Target, the HK97 gp10 family phage protein from Pseudomonadota (possibly one domain of it): MPVAVKLKGVEQEFAKKDRELTKFVNTSMRARAFQALGELKRVTPVDTGRARNSWSISKSGSYFRSSLGGVGSISPELLQPPSSLKIESLYVTNGVNYIDKLNAGSSQQAPSRFIESTVLRYFDIEGLVYLEVT

Starting antibody, heavy-chain and light-chain variable domains, each numbered sequentially: VH: EVKLVESGGGLVQPGGSLKLSCAASGITFSKYEMSWVRQTPEKRLEWVAYISASGSYTYYPDTVKGRFTISRDNAKNSLYLQMSSLRSEDTAMYYCAREPSVLGGKWQGAVWGAGTTVTVSS VL: DIQMTQSPSSLSASLGGKVTITCKASQDVYDTLAWYQHKPGKGPRLLIQYDEFLQPDIPSRFTGSGSGRDYSFSISNLEPEDIAIYYCLQWYSGRTFGGGTQLEIK

The predicted pose of the binder on its target:
Amino acid sequence: MPVAVKLKGVEQEFAKKDRELTKFVNTSMRARAFQALGELKRVTPVDTGRARNSWSISKSGSYFRSSLGGVGSISPELLQPPSSLKIESLYVTNGVNYIDKLNAGSSQQAPSRFIESTVLRYFDIEGLVYLEVT
Amino acid sequence: EVKLVESGGGLVQPGGSLKLSCAASGITFSKYEMSWVRQTPEKRLEWVAYISASGSYTYYPDTVKGRFTISRDNAKNSLYLQMSSLRSEDTAMYYCAREPSVLGGKWQGAVWGAGTTVTVSS
Amino acid sequence: DIQMTQSPSSLSASLGGKVTITCKASQDVYDTLAWYQHKPGKGPRLLIQYDEFLQPDIPSRFTGSGSGRDYSFSISNLEPEDIAIYYCLQWYSGRTFGGGTQLEIK
């Protein structure tokens, strides 16, 4: 089953009353999500490299890739400068149909729930993380 | 007023050990990611350890991995750096640093202590 | 590891002038880059985070710009208090400082 991880930070609600603070919080969320994406690529079990290279980040919970190449892993809308960046939620997704089995510990290269544990390393203090399987 | 005060620096021989401490005040310490950063005599800054707010995740560059251990005691508002197998290249001013963040809808800027000196020399 | 090449290593400039410091990363860092000021006897001071985001209480004469691998930091209307070493820091993957730039005011 493909996997979607929804990321939403608690500080976004507090920051809405301050336009500059909102830009900073959105940029911080993006930076932490990009770090989580990079670490997921590093720790995901490898055979052909498809699972490792099929991670994406975007504003959409329904954007999935299944690819041997890493091209398109970052949605262009997330590459906007901080002054133009608008984020309500971020989604880290993988379109490989066996990614859920890898996350259940089917490979000796990664423990069960490695997706959640990896993402939470970067969101330990900021908020709620949803794991959505579609 | 947020204050970070480092202690535990000193002169030590190669192969020796030291434990640095950082006392934090004026903040809810458990809500902040923390780091140790050193400045070498050549005026280079090097990030040597990072710890998450809960203490559940740490990071080290290869130059100190296996020799240095960052830890925190959130009940005592304290950060630690246990250094072992010290080398002459570990000679530096060591800073305790609070990572910048946004908490409660307010800017929480980066905060650094004044540092504590570690000299590794025979 | 991501390497950061900071230029120049030293600068001399006049009061009221403008200086620019650059950092080049060995790979894209996606604006996950900060600029620090360090004066003797004090801890480093964060000036700019996420490439261009000025920290509270830092004067607007400090600016940052760039993208990808190439980032610039400028100080306009130089004041005597600006004598310091300036560093870039990437934290996209690991954390790596640039080599530093010593600023002197002549």

Every structure and outcome below was computed, not measured: binding was predicted in silico from a model's score for the interface.

## Trial 1: light-chain p.Thr32Val

The replacement was p.Thr32Val in the first light-chain loop, CDR-L1. The variant outperformed the starting antibody in silico and became the reference. Light-chain Thr32 had made only slight contact with target Ala31 and Gln35, whereas Val32 rested more fully against Ala31. Valine is about the size of threonine but has no hydroxyl, which probably suits a small nonpolar neighbor.

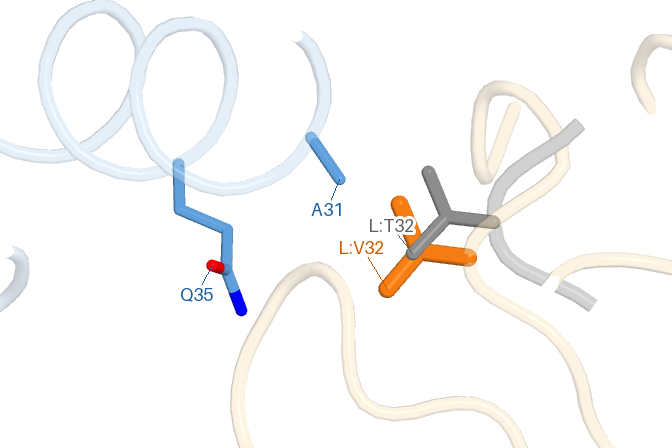
Light-chain p.Thr32Val near target Ala31 and Gln35, with the old side chain gray, the new one orange and the target's residues blue. These views use one predicted model apiece and draw its polar contacts as dashes; a bond that most other predictions lack is treated as absent in the text.

## Trial 2: light-chain p.Phe53Leu

In CDR-L2, p.Phe53Leu was tried alone. Computed binding was essentially unchanged, so the reference stayed as it was. Phe53 had lain against target Lys23, Phe24, Thr27 and Pro82; Leu53 kept only Lys23 and Phe24. Small contacts came and went elsewhere, including a new one between heavy-chain Pro100 and target Phe24. Leucine is smaller but still greasy, which may be why the loss cost so little.

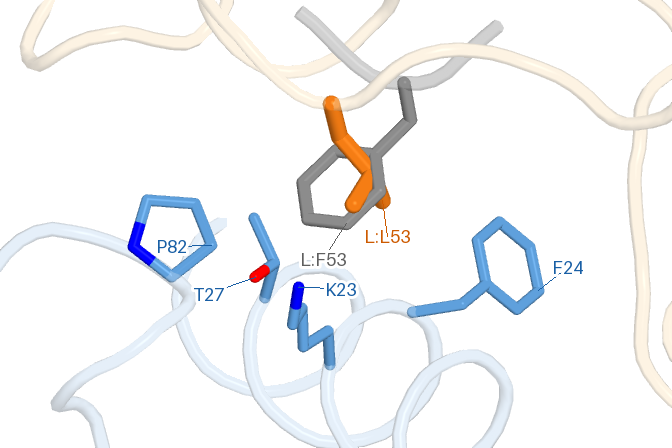
Light-chain p.Phe53Leu near target Lys23, Phe24, Thr27 and Pro82.

## Trial 3: heavy-chain p.Trp107Phe with light-chain p.Phe53Leu

The leucine at light-chain 53 returned, now joined by p.Trp107Phe in CDR-H3. The pair was a better predicted binder than the reference and replaced it. Heavy-chain Trp107 had touched target Leu21 and Phe24; Phe107 kept Phe24 alone. Leu53 this time held Lys23, Phe24 and Pro82, and the backbones of heavy-chain Gly104 and Gly105 gained hydrogen bonds to target Glu11. Since p.Phe53Leu alone had changed little, the gain seems to depend on Phe107, perhaps because the smaller aromatic ring fits more easily beside Phe24.

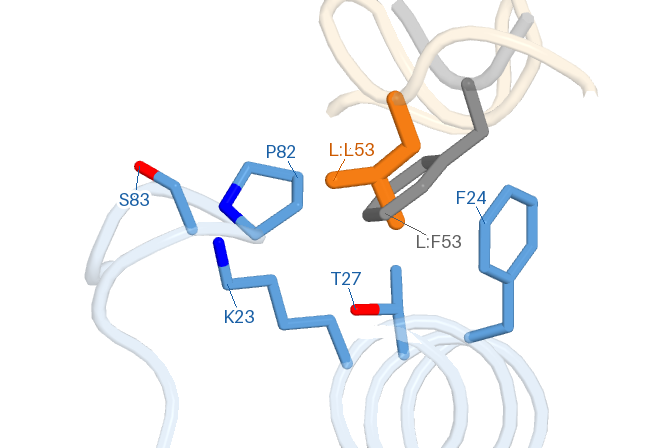
Light-chain p.Phe53Leu near target Lys23, Phe24, Thr27, Pro82 and Ser83.

## Trial 4: heavy-chain p.Ser54Thr and p.Tyr57Thr

Both replacements fell in CDR-H2. The variant was neither more nor less likely to bind, by the model, and the reference was kept. Ser54 had hydrogen-bonded to target Asp124 through both backbone and side chain, but Thr54 only grazed it. Thr57 still lay against Arg121, as Tyr57 had. Heavy-chain Ala53 lost a backbone hydrogen bond to Asp124, while heavy-chain Glu33 gained contact with Ile125. These losses and gains may have roughly balanced.

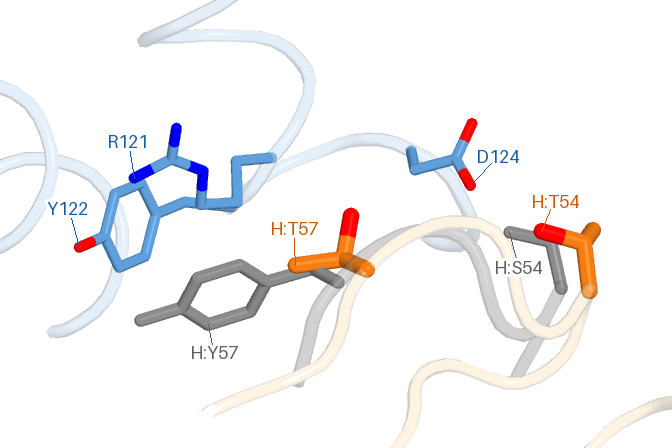
Heavy-chain p.Ser54Thr and p.Tyr57Thr near target Arg121, Tyr122 and Asp124.

## Trial 5: light-chain p.Leu53Arg and p.Tyr92His

One replacement sat in CDR-L2, the other in CDR-L3. The modelled interface deteriorated severely, and the reference stood. Leu53 had rested on target Lys23, Phe24 and Pro82, but Arg53 found no steady partner. His92 kept Phe34 and lost Gln35. The whole antibody also shifted on the target, and light-chain Tyr30 lost Phe34 and Ile74. A positive charge in place of a greasy side chain near Lys23 is a likely handicap, though the two replacements cannot be separated.

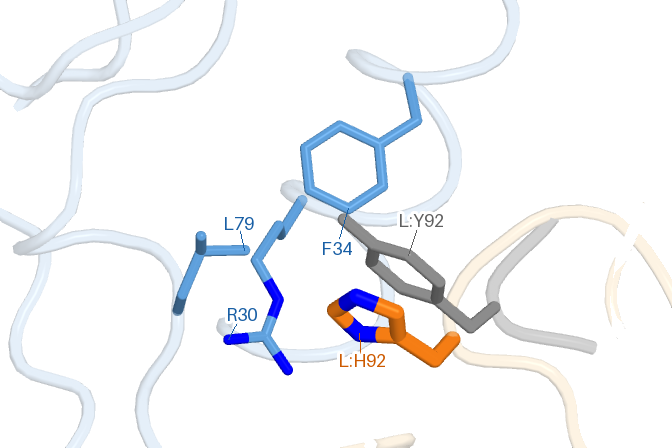
Light-chain p.Tyr92His near target Arg30, Phe34 and Leu79, with the old binder laid onto the new pose.

## Trial 6: heavy-chain p.Val102Lys

This single replacement, in CDR-H3, made a far poorer predicted binder, and the reference was unchanged. Val102 had nestled against target Glu11, Leu21 and Val25. Lys102 reached Phe24, Val25 and Ser28 instead, and brought its positive charge close to Arg32. Backbone hydrogen bonds from heavy-chain Ala53 and Ser54 to Asp124, and from Gly104 to Glu11, disappeared. With nothing else altered, the loss belongs to this replacement; the likely reason is a charge placed on a largely nonpolar patch beside another positive charge.

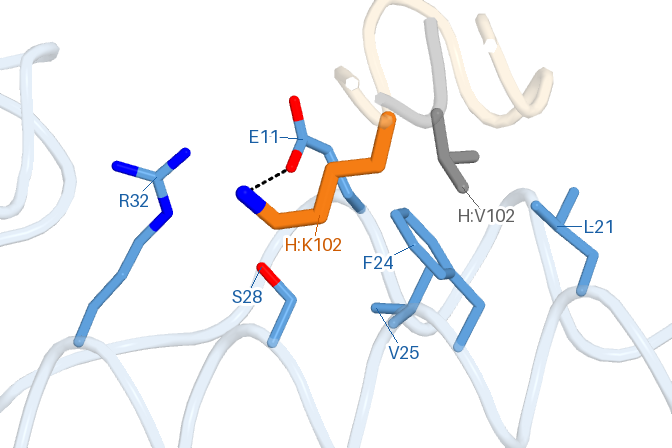
Heavy-chain p.Val102Lys near target Glu11, Leu21, Phe24, Val25, Ser28 and Arg32.

## Trial 7: light-chain p.Tyr50Met and p.Tyr92Asn

Two light-chain tyrosines were replaced, in CDR-L2 and CDR-L3. Computed binding went down sharply, leaving the reference in place. Tyr50 had touched target Thr27, Ser28, Ala31 and Pro82 and hydrogen-bonded to Ser28; Met50 kept Thr27 and Pro82, added Phe24, and lost the hydrogen bond. Asn92 made only faint contacts where Tyr92 had rested on Phe34 and Gln35. The antibody shifted, and both glycine hydrogen bonds to Glu11 were lost. Neither new side chain has an aromatic ring, a plausible shared weakness.

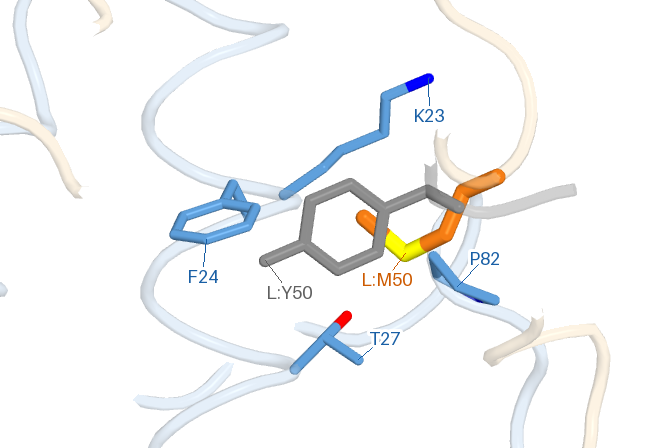
Light-chain p.Tyr50Met near target Lys23, Phe24, Thr27 and Pro82, with the old binder laid onto the new pose.

## Trial 8: heavy-chain p.Ser54Ala and light-chain p.Tyr50Arg

One replacement lay in CDR-H2, the other in CDR-L2. The pair underperformed the reference by a wide margin in silico, and the reference remained. The model could not place this variant reliably, so its new contacts cannot be read. What was at stake is clearer: Ser54's hydrogen bonds to target Asp124, and Tyr50's contacts around Ser28. Alanine has no side-chain hydroxyl and arginine no aromatic ring, but the share of each in the loss is unknown.

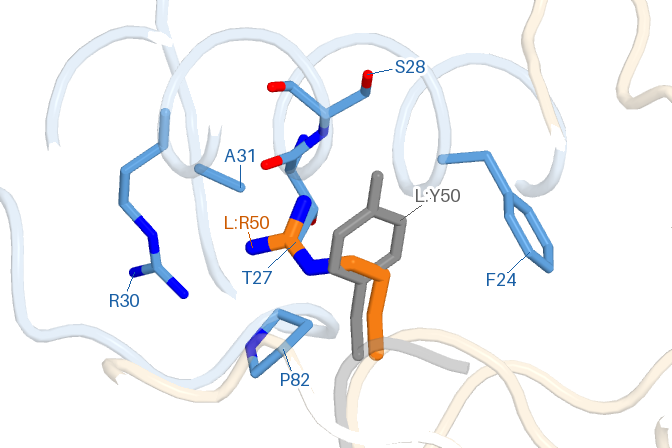
Light-chain p.Tyr50Arg near target Phe24, Thr27, Ser28, Arg30, Ala31 and Pro82, with the variant laid onto the earlier design's pose.

## Trial 9: heavy-chain p.Val102His and light-chain p.Tyr50Met

These replacements fell in CDR-H3 and CDR-L2. By the model, the variant was much less likely to bind, and the reference held. Again the predicted placement was too uncertain to interpret. In the reference, Val102 met target Glu11, Leu21 and Val25, while Tyr50 contacted Thr27, Ser28, Ala31 and Pro82. Histidine is more polar than valine, which may fit the nonpolar part of that patch poorly, but the result belongs to the pair.

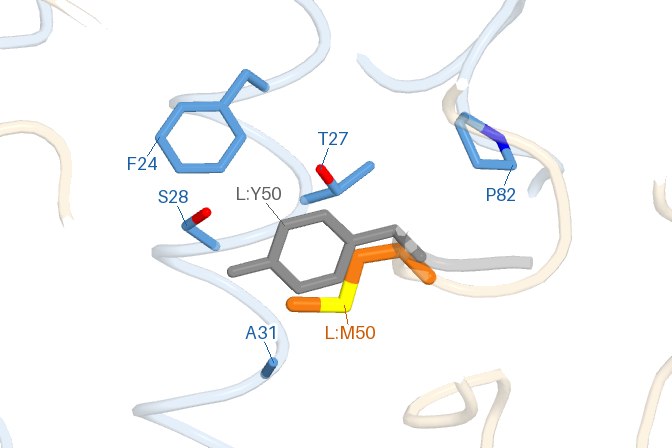
Light-chain p.Tyr50Met near target Phe24, Thr27, Ser28, Ala31 and Pro82.

## Trial 10: heavy-chain p.Gly104Pro and light-chain p.Tyr50Glu

Proline entered CDR-H3 and glutamate entered CDR-L2. The modelled interface was far poorer than the reference's, which was retained. No dependable arrangement emerged, so the contacts do not explain the result. Heavy-chain Gly104 had offered a backbone hydrogen bond to target Glu11, and light-chain Tyr50 its ring and a hydrogen bond to Ser28. Proline is much more rigid than glycine and may have disturbed the loop; glutamate's part cannot be separated.

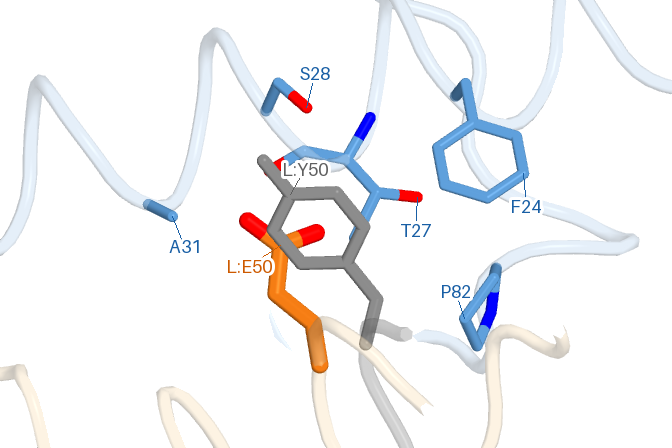
Light-chain p.Tyr50Glu near target Phe24, Thr27, Ser28, Ala31 and Pro82.

## Trial 11: light-chain p.Tyr30Ile and p.Leu53Phe

Isoleucine came into CDR-L1, and phenylalanine returned to position 53 in CDR-L2. Predicted binding dropped heavily, and the reference did not change. Tyr30 had spanned target Phe34, Ile74 and Leu79, but Ile30 kept only Phe34. Phe53 touched Lys23, Phe24 and Thr27, giving up Pro82. The salt bridge from light-chain Asp31 to Arg30 was also lost, as were two heavy-chain backbone hydrogen bonds to Asp124. Phe53 and Leu53 had scored alike in an earlier background, so the loss of Tyr30's large ring is the likelier cause, though not a proven one.

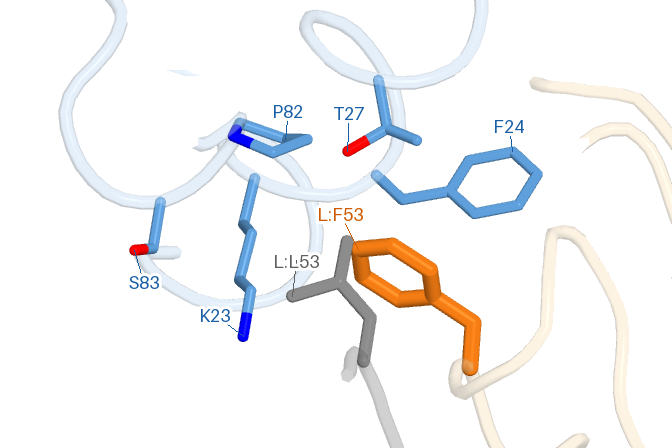
Light-chain p.Leu53Phe near target Lys23, Phe24, Thr27, Pro82 and Ser83.

## Trial 12: heavy-chain p.Ser52Asn and light-chain p.Leu54Asp

The replacements were in CDR-H2 and CDR-L2. This was a poorer predicted binder, by a plain rather than a large margin, and the reference stayed. Asn52 gained a hydrogen bond and fuller contact with target Asp124, which Ser52 had only brushed. Asp54 lost Leu54's light touch on Phe24. The gain at Asp124 did not rescue the variant; a charged side chain near a nonpolar ring may have outweighed it.

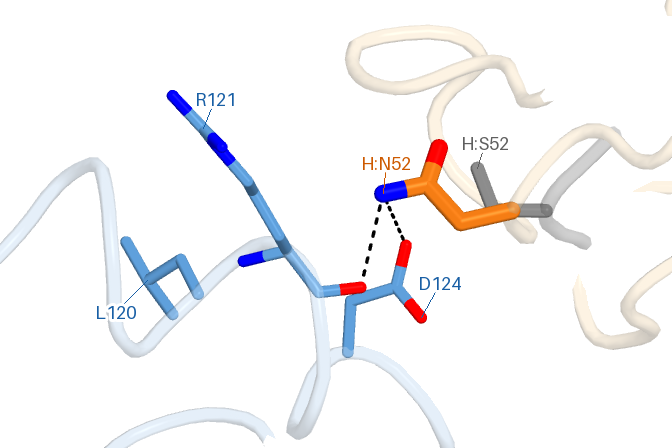
Heavy-chain p.Ser52Asn near target Leu120, Arg121 and Asp124.

## Trial 13: light-chain p.Tyr50Pro and p.Tyr92Asp

The tyrosines of CDR-L2 and CDR-L3 were both replaced. The variant fell far below the reference in computed binding and was not carried forward. Its position on the target was unreliable, so only the old contacts can be discussed: Tyr50 with target Thr27, Ser28, Ala31 and Pro82, and Tyr92 with Phe34 and Gln35. Both replacements removed an aromatic ring, which probably mattered, but their effects cannot be divided.

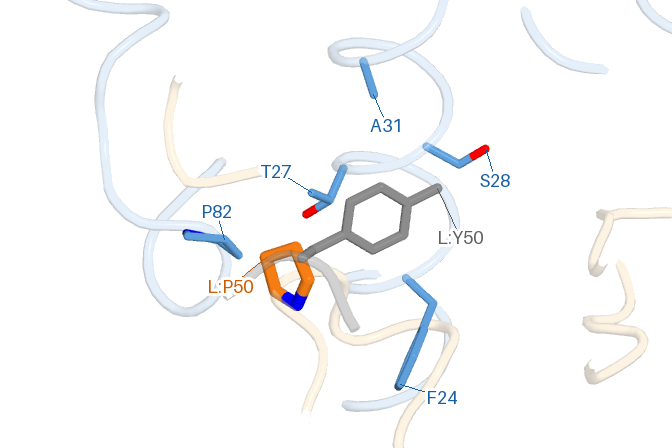
Light-chain p.Tyr50Pro near target Phe24, Thr27, Ser28, Ala31 and Pro82, with the variant laid onto the earlier design's pose.

## Trial 14: heavy-chain p.Leu103Arg and light-chain p.Asp31Lys

Here CDR-H3 gained an arginine and CDR-L1 a lysine. The modelled interface improved, and the variant became the reference. Leu103 had only skimmed target Glu11; Arg103 formed a salt bridge with Glu126, despite lying close to the like-charged Arg32. Lys31 had no steady contact, whereas Asp31 had paired with Arg30 and touched Pro82. The new salt bridge is the likeliest source of the gain, but whether Lys31 helped or hurt remains open.

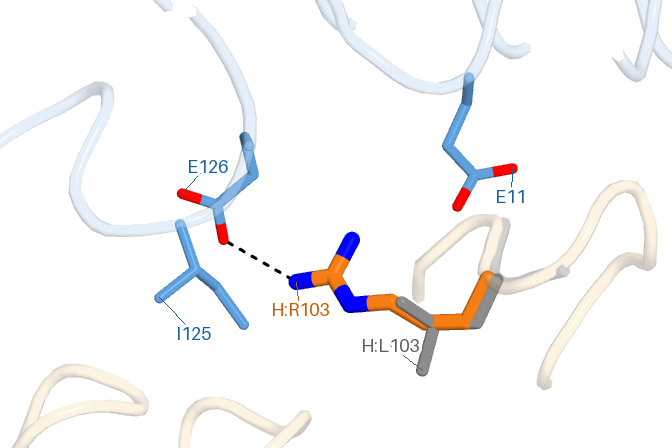
Heavy-chain p.Leu103Arg near target Glu11, Ile125 and Glu126.

## Trial 15: heavy-chain p.Glu33Arg and p.Tyr57Leu

These replacements fell in CDR-H1 and CDR-H2. The variant was a far poorer predicted binder, and the reference was kept. Glu33 had formed a salt bridge with target Arg32 while lying near the like-charged Glu126. Arg33 reversed this, pairing with Glu126 but crowding Arg32. Leu57 still rested against Arg121. Heavy-chain Arg103 already served Glu126, so giving up the partner of Arg32 may have been the costlier change, though Leu57 could have contributed.

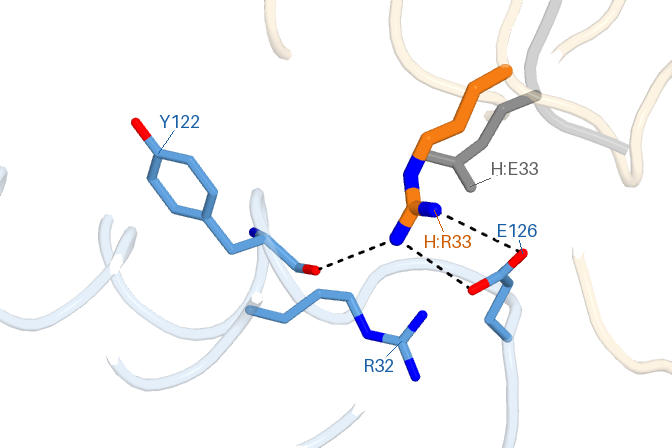
Heavy-chain p.Glu33Arg near target Arg32, Tyr122 and Glu126.

## The final design

The best design was the reference from Trial 14, predicted to bind far better than the starting antibody. It carried heavy-chain p.Leu103Arg and p.Trp107Phe, and light-chain p.Asp31Lys, p.Thr32Val and p.Phe53Leu.

Final antibody, heavy-chain and light-chain variable domains: VH: EVKLVESGGGLVQPGGSLKLSCAASGITFSKYEMSWVRQTPEKRLEWVAYISASGSYTYYPDTVKGRFTISRDNAKNSLYLQMSSLRSEDTAMYYCAREPSVRGGKFQGAVWGAGTTVTVSS VL: DIQMTQSPSSLSASLGGKVTITCKASQDVYKVLAWYQHKPGKGPRLLIQYDELLQPDIPSRFTGSGSGRDYSFSISNLEPEDIAIYYCLQWYSGRTFGGGTQLEIK

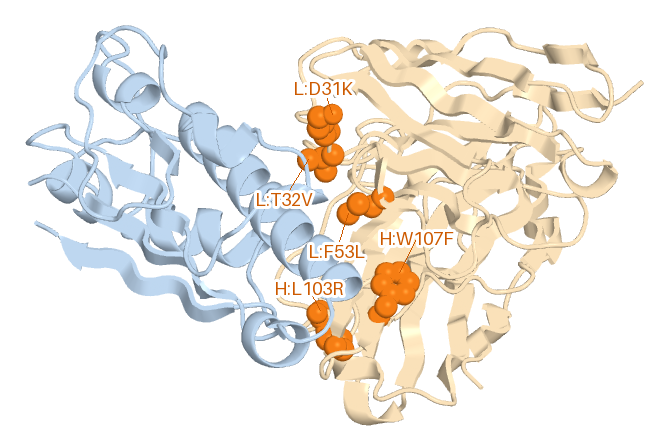
The whole final complex, with the target pale blue, the binder pale orange and the side chains that differ from the start as orange spheres.

## What this target wants from a binder

The predictions favored a greasy and aromatic center framed by well-placed charges. Heavy-chain 102 called for a compact nonpolar side chain against target Leu21 and Val25: lysine alone was heavily penalized, and histidine failed in company. Heavy-chain 107 favored phenylalanine beside Phe24.

On the light chain, tyrosine looked important at 50, 92 and probably 30. Every replacement at these positions came with a large predicted loss, but always alongside another change. Position 32 favored valine against Ala31. Position 53 accepted leucine or phenylalanine, while arginine there accompanied a large loss.

At the charged edge, the predictions favored glutamate at heavy-chain 33 facing Arg32 and, less certainly, arginine at heavy-chain 103 facing Glu126. Heavy-chain Gly104 is best left alone, since its backbone bonds to Glu11 and proline there accompanied a failure. Contacts with Asp124 were less decisive: threonine at heavy-chain 54 was tolerated, and an added hydrogen bond from position 52 did not bring a gain.

The main things to avoid were positive charge on the nonpolar patch, loss of the light-chain tyrosines, and like charges facing each other without a compensating partner.